The starting design is a 92-residue helical minibinder that lies against the nucleotidyltransferase domain protein of Acididesulfobacillus acetoxydans, mainly through its first two helices.

Target sequence: MLAFEAEIADITRQIGERFNPEQVYLFGSCAKGWAHSRSDIDLCIIMPTRDKRVLVRDMLLELNYERDVDIVVYTPEEWSKHSQDPSTFANVIRRTGVKLRG

Starting binder sequence: MSEEERRRRIKRKELRIMLSQFKQAVLDFVEEKNTSYDSEYVLYLLDAFQDADPDYPPDEDVVDKLRDIARGNPELLRRFEAVVEAIRELAR

A model of the two together, with the target as the first chain:
């Protein structure tokens, strides 16, 4: 059973509507089933951008959420390059995360 | 909701932005530099660090390890120290 399922579904819906990413993964403690009452929702967003830091800020400012959310971004090019390489963070997220969109 | 609660919520959101941006910068740095750091270990450290708040500070070991990683790049170190200061400001 995925912790915070309703909250995760709602934030994923908002991300899809406002930003239309190619893919979204849940990772971290929520994806591993280790979440506790204070755990953040960790999301990995795959979409085109010229500035990942600006996109992270825009998402966190525009989205409505009560529980803390953390966002990391890969461009589709970066994701394609790294997600198959077992030494990378992208690979860890792909292997241990839960795909929410895409 | 009280005005103080609203102000604290704004500061918490600002902290989350800084934390996510720091996390992004760490991941970019470690992957680009082909370092010997284990990817799952770095993600563990970042997860433990991002859960920090005034009532549940991160272990000193987590802070020390992340600072060591951040010392590899001046921009990372600046971001790290800014996050640490922001957490401290929420704690007062």
């Amino acid at each position: 059973m995925l912790a915070f399922e309703a909250e995760i579904a709602d934030i994923t819906r908002q991300i899809g509507e406002r930003f239309n990413p190619e893919q979204v993964y849940l990772f971290g403690s929520c994806a591993k089933g280790w979440a506790h009452s204070r755990s953040d929702i960790d999301l990995c967003i795959i979409m085109p951008t010229r500035d990942k830091r600006v996109l992270v800020r825009d998402m966190l400012l525009e989205l409505n959420y009560e529980r803390d959310v953390d966002i990391v971004v890969y461009t589709p090019e970066e994701w394609s390059k790294h997600s198959q390489d077992p030494s990378t963070f992208a690979n860890v997220i792909r292997r241990t995360g839960v795909k929410l969109r895409g | 909701m009280s005005e103080e609660e609203r102000r604290r919520r704004i500061k918490r959101k600002e902290l989350r932005i800084m934390l996510s941006q720091f996390k992004q910068a760490v991941l970019d740095f470690v992957e680009e530099k082909n370092t010997s750091y284990d990817s799952e270990y770095v993600l563990y450290l970042l997860d433990a660090f991002q859960d920090a708040d005034p009532d549940y500070p991160p272990d000193e070991d987590v802070v020390d390890k992340l600072r060591d990683i951040a010392r590899g790049n001046p921009e990372l170190l600046r971001r790290f120290e800014a996050v640490v200061e922001a957490i401290r400001e929420l704690a007062r």

On binder helix 1, R16 pairs with the target's acidic D40, D68 and D70, while I17 rests on target R57, L60 and L61. Binder S20 and Q24 hydrogen-bond to the backbone of a target strand, and binder D28 pairs with target K52. Binder L27, V30 and E31 join S39, V42 and L43 of helix 2 around target F89.

All structures and outcomes here are computed, and no experiment supports them. Each mutant is built on and compared with the parent, the best design so far.

## Mutant 1

What does R16K+L27I do in helix 1?

Predicted binding is improved, and both mutations are carried forward. K16 keeps the salt bridge to target D68 but not those to D40 and D70, and binder K23 now pairs with target D70. I27 covers target V72 and F89 as leucine did, while binder E31 settles against target Y74 and H82. Either mutation could be responsible.

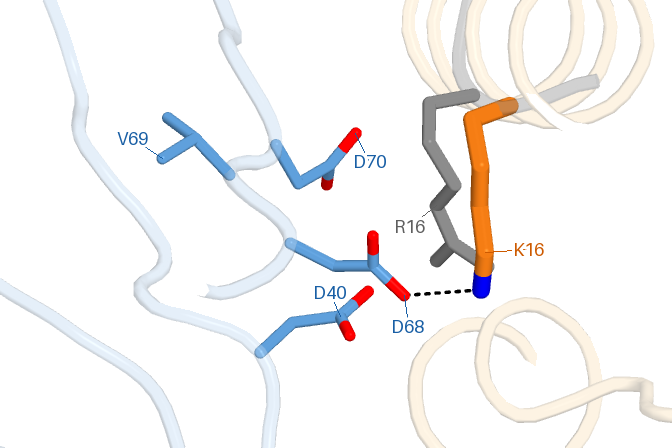
R16K beside target D40, D68 and D70, with the old side chain gray, the new one orange and target residues blue. Only one of the repeated predictions is pictured each time, with dashes for its possible hydrogen bonds; the description keeps to bonds found in a majority of the models.

## Mutant 2

How does K13Y+E32S+E40W fare?

It is strongly disfavored by the calculation. Y13 repeats lysine's contacts with target L60 and L61, and S32 removes a negative charge near target E78. On helix 2, W40 lies against target V92 and R95 but cannot keep glutamate's salt bridge to the arginine. Binder E31 also leaves target H82. These losses may contribute, though no single cause is isolated.

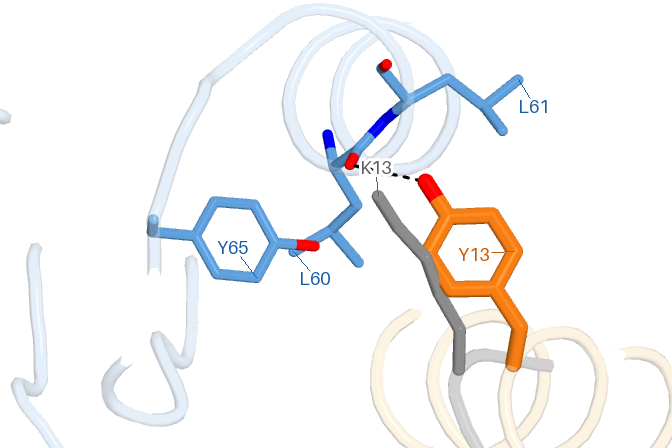
K13Y beside target L60, L61 and Y65.

## Mutant 3

What follows from Q24I+I27V+L43R?

Predicted binding is greatly reduced. I24 lacks the amide that bonded to the backbone of target V73, and the smaller V27 no longer reaches target V72. R43 gives up target V92 and brings a positive charge near target K32. Together they probably loosen both the strand contact and the nonpolar cluster around target F89.

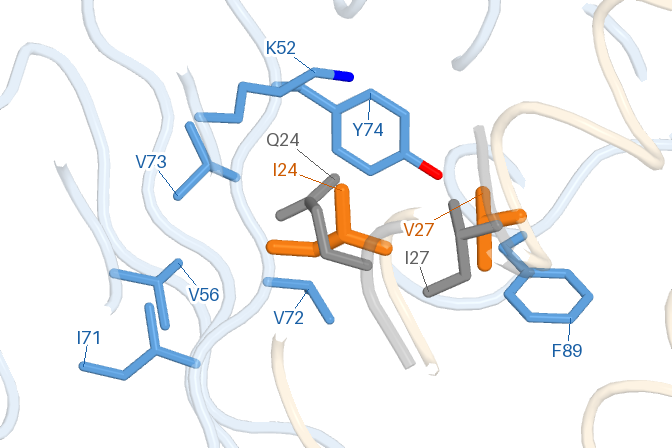
Q24I and I27V with target V72, V73 and F89.

## Mutant 4

How does A25S+S39A compare with the parent?

It scores above the parent and replaces it. The new hydroxyl of S25 hydrogen-bonds to target R53, which alanine only grazed. On helix 2, A39 loses serine's bonds to the backbone of target S87 and F89 but stays against T88 and F89. A small nonpolar group appears sufficient there, although the gain could come from either site.

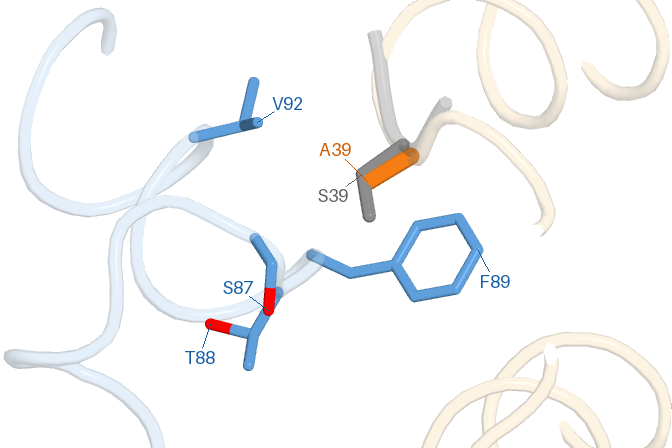
S39A beside target S87, T88 and F89.

## Mutant 5

What is the effect of I17R+D51S+Y56F?

The combination is predicted to be deleterious. R17 still meets target L60 and L61 but loses target R57, and a positive charge plausibly suits this patch of leucines and arginine poorly. S51 removes a like charge near target D40, and F56, in a loop, keeps tyrosine's contact with target R38.

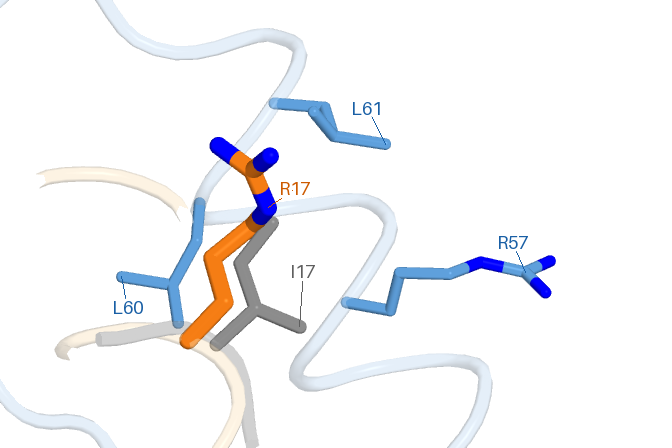
I17R beside target R57, L60 and L61.

## Mutant 6

What happens with the smaller side chains of I17A+E40S?

Predicted binding is reduced. A17 retains target L60 but falls short of R57 and L61, while S40 only brushes target V92, against which glutamate rested. Both mutations leave less of the target covered, a likely reason for the decline.

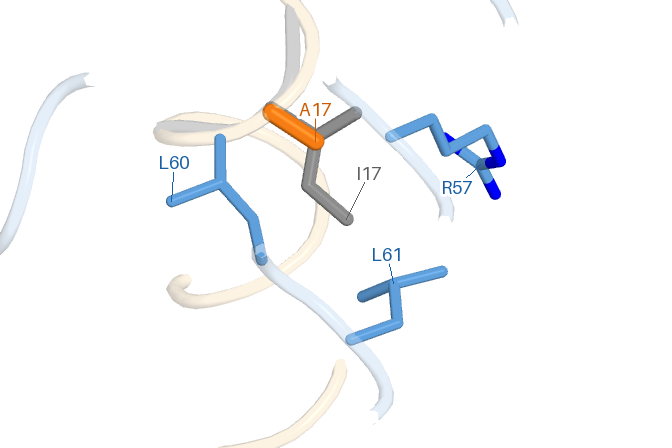
I17A beside target R57, L60 and L61.

## Mutant 7

Where does K16E+D28S+Q50T stand?

It scores far below the parent. E16 finds hydrogen bonds to target Y65 and V69, but loses the salt bridges to target D40 and D68 and sets an acid beside the latter. S28 forfeits pairing with target K52 and R53, and T50 bonds to target D70 instead of D40 and D42. Lost charge complementarity probably outweighs the new bonds.

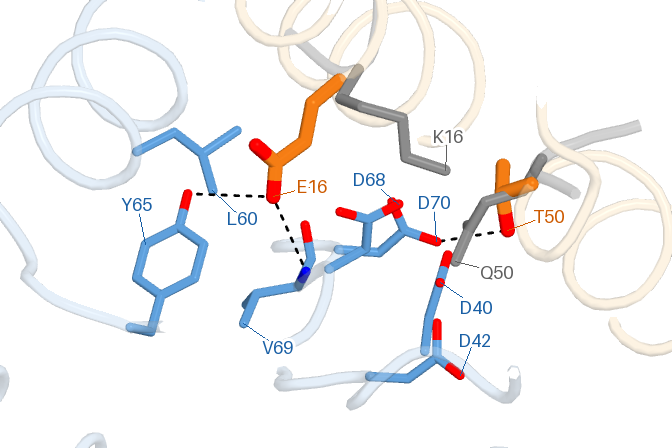
K16E and Q50T with target D40, D42, Y65, D68 and D70.

## Mutant 8

Does K13R+E32R+L43M change the prediction?

Predicted binding is essentially unchanged, so the parent stays. R13 adds a hydrogen bond to target Y65, and M43 reaches target F27 as well as F89 and V92. R32 exchanges one like-charged neighbor, target E78, for another, target K52. The added contacts bring no clear net gain.

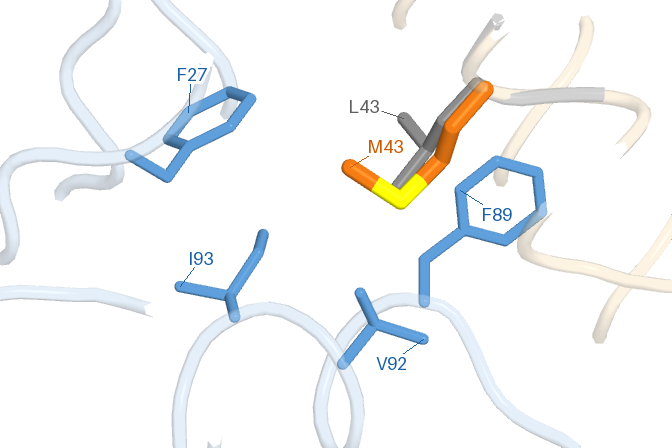
L43M among target F27, F89 and V92.

## Mutant 9

What comes of S20N+F29Y+Y56E?

The set is predicted to be about neutral and is not kept. N20 preserves the bond to target D70, adds one to the backbone of target I71, and touches target V56 and L60. E56 loses tyrosine's contact with target R38, and position 29 remains off the interface. A gain and a loss may be cancelling.

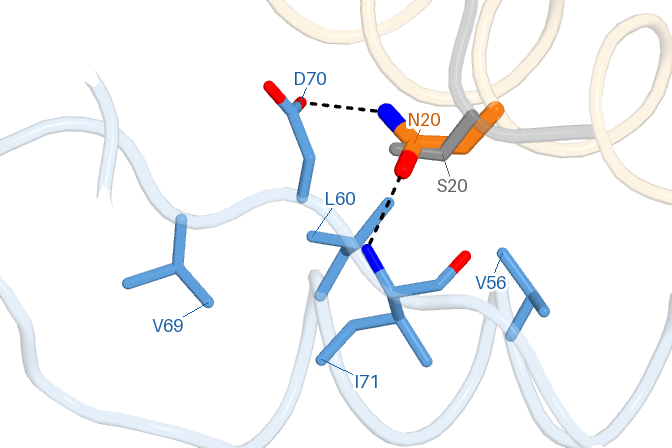
S20N beside target V56, L60, D70 and I71.

## Mutant 10

How does helix 1 respond to S20K+D28Y+E31M?

The change is computed to be highly unfavorable. The mutant cannot be placed reliably on the target, so its contacts are unknown. In the parent, S20 bonds to target D70, D28 pairs with target K52 and R53, and E31 bonds to target Y74 and the backbone of F89 and A90. Replacing them together may remove too much polar anchoring.

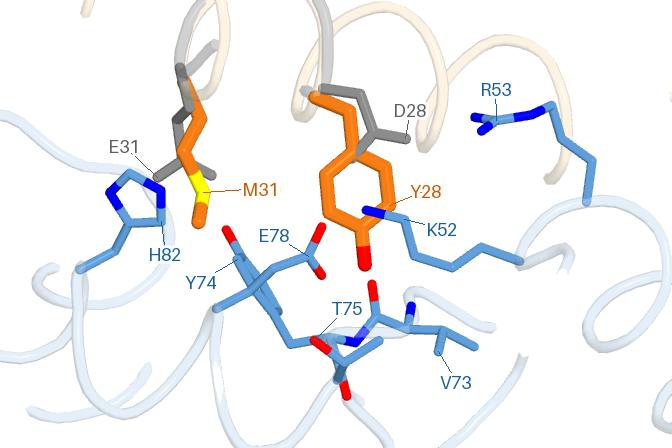
E31M and D28Y, laid onto the parent's pose, near target K52, R53, Y74 and H82.

## Mutant 11

What do the charge changes in Q21D+E32K bring?

They are disfavored by the calculation. D21 forms a salt bridge with target R53, and K32 removes an acid near target E78. However, binder Q24 and D28 both lose their hold on target R53, and binder I17 leaves target L60. The new ion pair may compete with existing contacts for the same arginine.

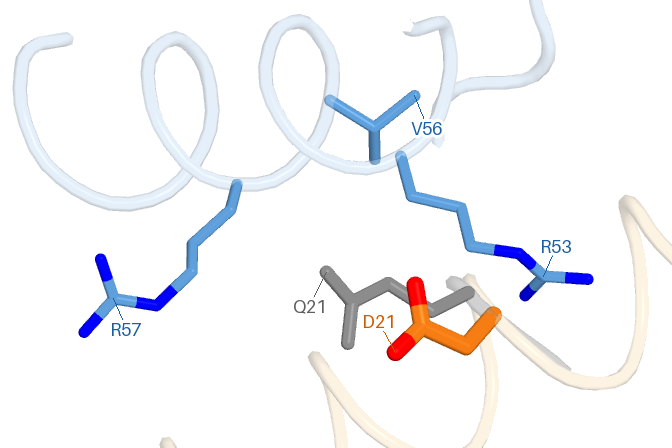
Q21D beside target R53, V56 and R57.

## Mutant 12

How does I17R+R79Q turn out?

Predicted binding is sharply reduced. R17 hardly engages target R57, L60 and L61, where isoleucine sat snugly. On helix 4, Q79 removes a like charge near target R53 but also most of the contact with it, and binder Q21 and Q24 stop packing there too. Poorer coverage of this target helix is the likely cost.

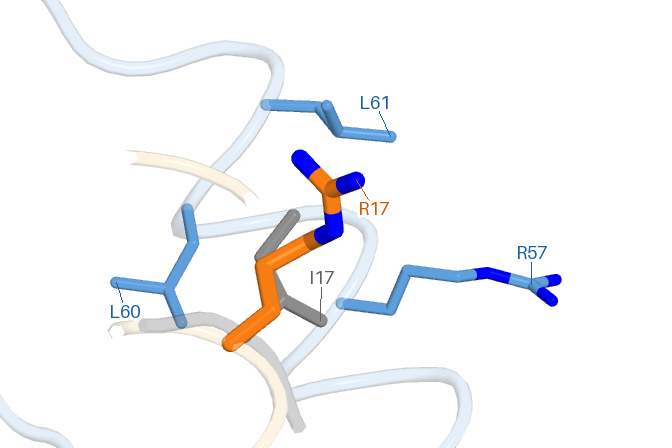
I17R with target R57, L60 and L61.

## Mutant 13

What is predicted for K16F+D28E?

This mutant scores below the parent. F16 lies against target D40, D68 and D70 but cannot form lysine's salt bridges, whereas E28 preserves the pairing with target K52 and R53. An uncharged ring among carboxylates is the likelier liability, though it is not tested alone.

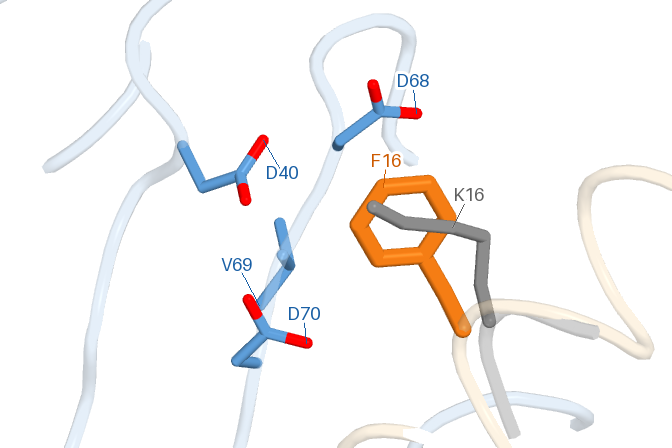
K16F beside target D40, D68 and D70.

## Mutant 14

Which way does K23F+D28S move the design?

The pair is computed to be unfavorable. F23 keeps contact with target F27 and V72 but loses the salt bridges to target D42 and D70. S28 again gives up those to target K52 and R53. Nonpolar contact apparently does not make up for the missing ion pairs.

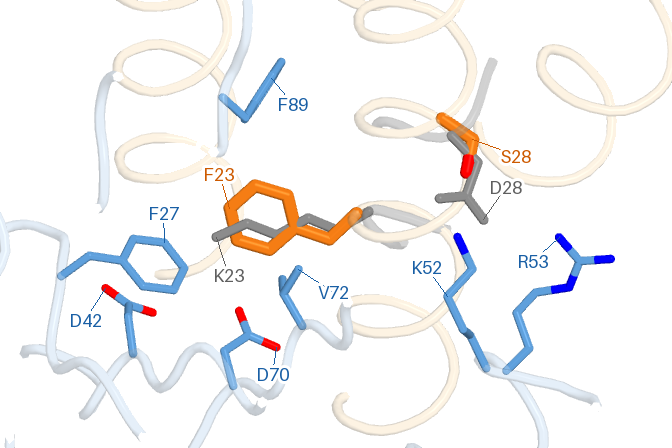
K23F and D28S with target F27, D42, K52, R53, D70 and V72.

## Mutant 15

What results from S25Y+L43M?

Predicted binding is reduced. Y25 still hydrogen-bonds to target R53 and now leans on it, while M43 adds target I93 to its contacts with target F89 and V92. The contacts do not explain the decline.

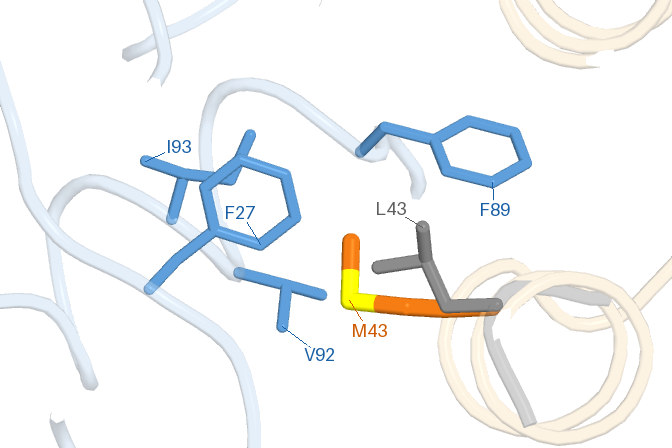
L43M among target F89, V92 and I93.

## Mutant 16

How is Q24Y+D53I judged?

It is predicted to be strongly deleterious. Y24 keeps a bond to the backbone of target V73 and adds contact with V72, but binder K16 loses its salt bridge to target D68, and binder S20 its bond to target D70. The bulky ring may be shifting helix 1. In the binder loop, I53 also abolishes the salt bridge to target R38.

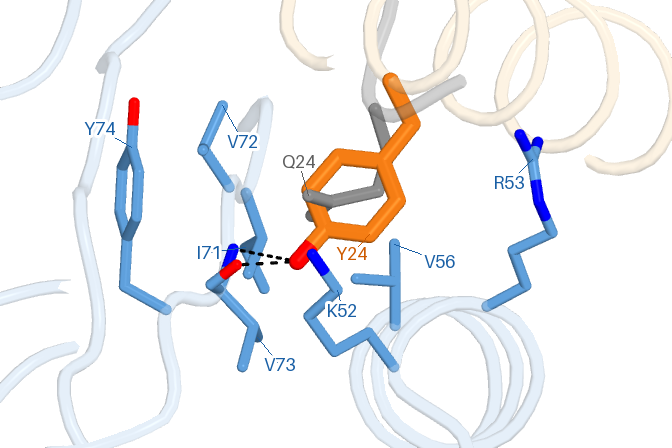
Q24Y beside target K52, R53, V72 and V73.

## Mutant 17

What does K13E+E31I do?

It scores far below the parent. E13 loses lysine's bond to the backbone of target L60. I31 still touches target Y74 and H82, but cannot hydrogen-bond to that tyrosine or to the backbone of target F89 and A90. A carboxylate is well suited to hydroxyl and backbone NH donors, so its removal is probably costly.

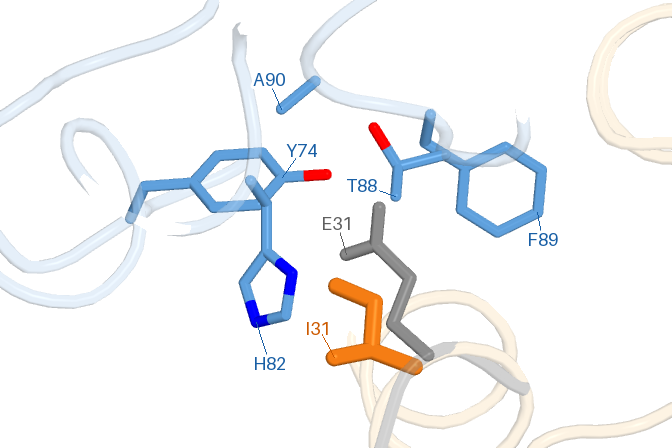
E31I beside target Y74, H82, F89 and A90.

## Mutant 18

Where does Q24M+S25T land?

It is disfavored by the calculation. T25 keeps serine's bond to target R53. M24 spreads onto target V56 and V72 but loses the bond to the backbone of target V73, and binder Q50 leaves target D40. As with Q24I, added nonpolar contact seems a poor substitute for the amide.

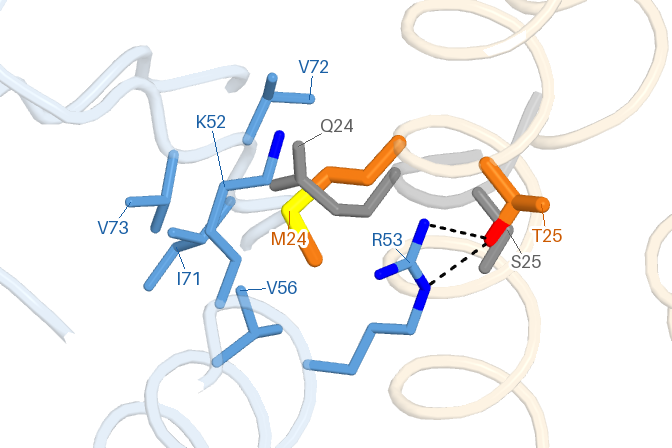
Q24M and S25T with target R53, V56, V72 and V73.

## Mutant 19

How does S20Q+L43M+E75D fare?

It is favored by the calculation and becomes the parent. Q20 keeps the bond to target D70, adds one to the backbone of target I71, and rests on target L60 and D70. Binder K16 switches its salt bridge from target D68 to D70. M43 covers target F89 and V92 as leucine did, and position 75 makes no lasting contact before or after. Q20 is a plausible source of the gain, but it is not isolated, and N20 made similar contacts in a neutral mutant.

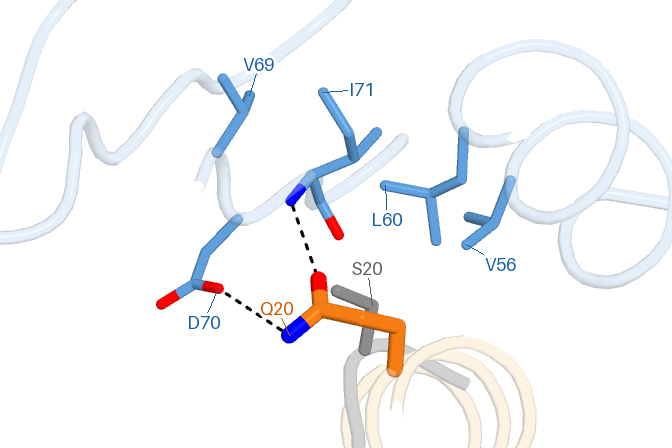
S20Q beside target L60, D70 and I71.

## What the target asks of a binder

The best design overall is R16K+S20Q+A25S+L27I+S39A+L43M+E75D. It scores far above the starting design, and its interface is predicted with confidence.

Final binder sequence: MSEEERRRRIKRKELKIMLQQFKQSVIDFVEEKNTSYDAEYVMYLLDAFQDADPDYPPDEDVVDKLRDIARGNPDLLRRFEAVVEAIRELAR

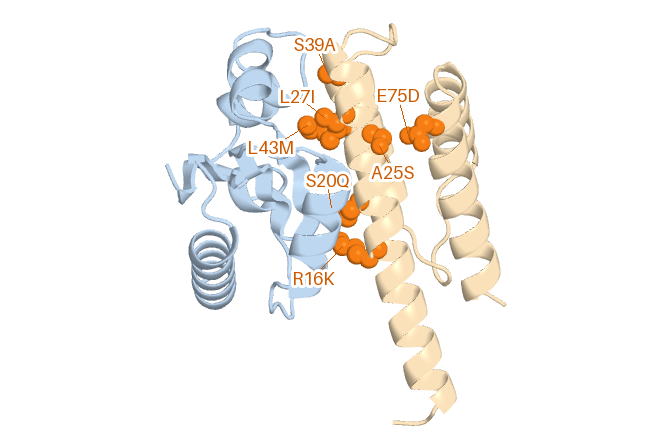
The final complex, with the target pale blue, the binder pale orange and side chains that differ from the start as orange spheres.

The predictions favor a binder whose first helix carries most of the interface, although mutations came in groups and each position's role is inferred. Nonpolar side chains suit two patches: binder I17 on target R57, L60 and L61, and binder I27, V30, A39, V42, M43 and L46 around target F89.

Elsewhere they favor matched polar groups. Glutamines at binder positions 20 and 24 bond to the backbone of target I71 and V73, serine at 25 meets target R53, and glutamate at 31 engages target Y74 and the backbone of F89 and A90. Positive side chains at 16 and 23 suit the target's aspartates, and an acid at 28 suits target K52 and R53.

The disfavored mutants suggest avoiding arginine or alanine at binder position 17, arginine at 43, nonpolar or aromatic replacements at 24, nonpolar ones at 31, and loss of the charges at 16, 23 and 28. Extra contact bought at the price of a backbone hydrogen bond or salt bridge is usually not predicted to pay.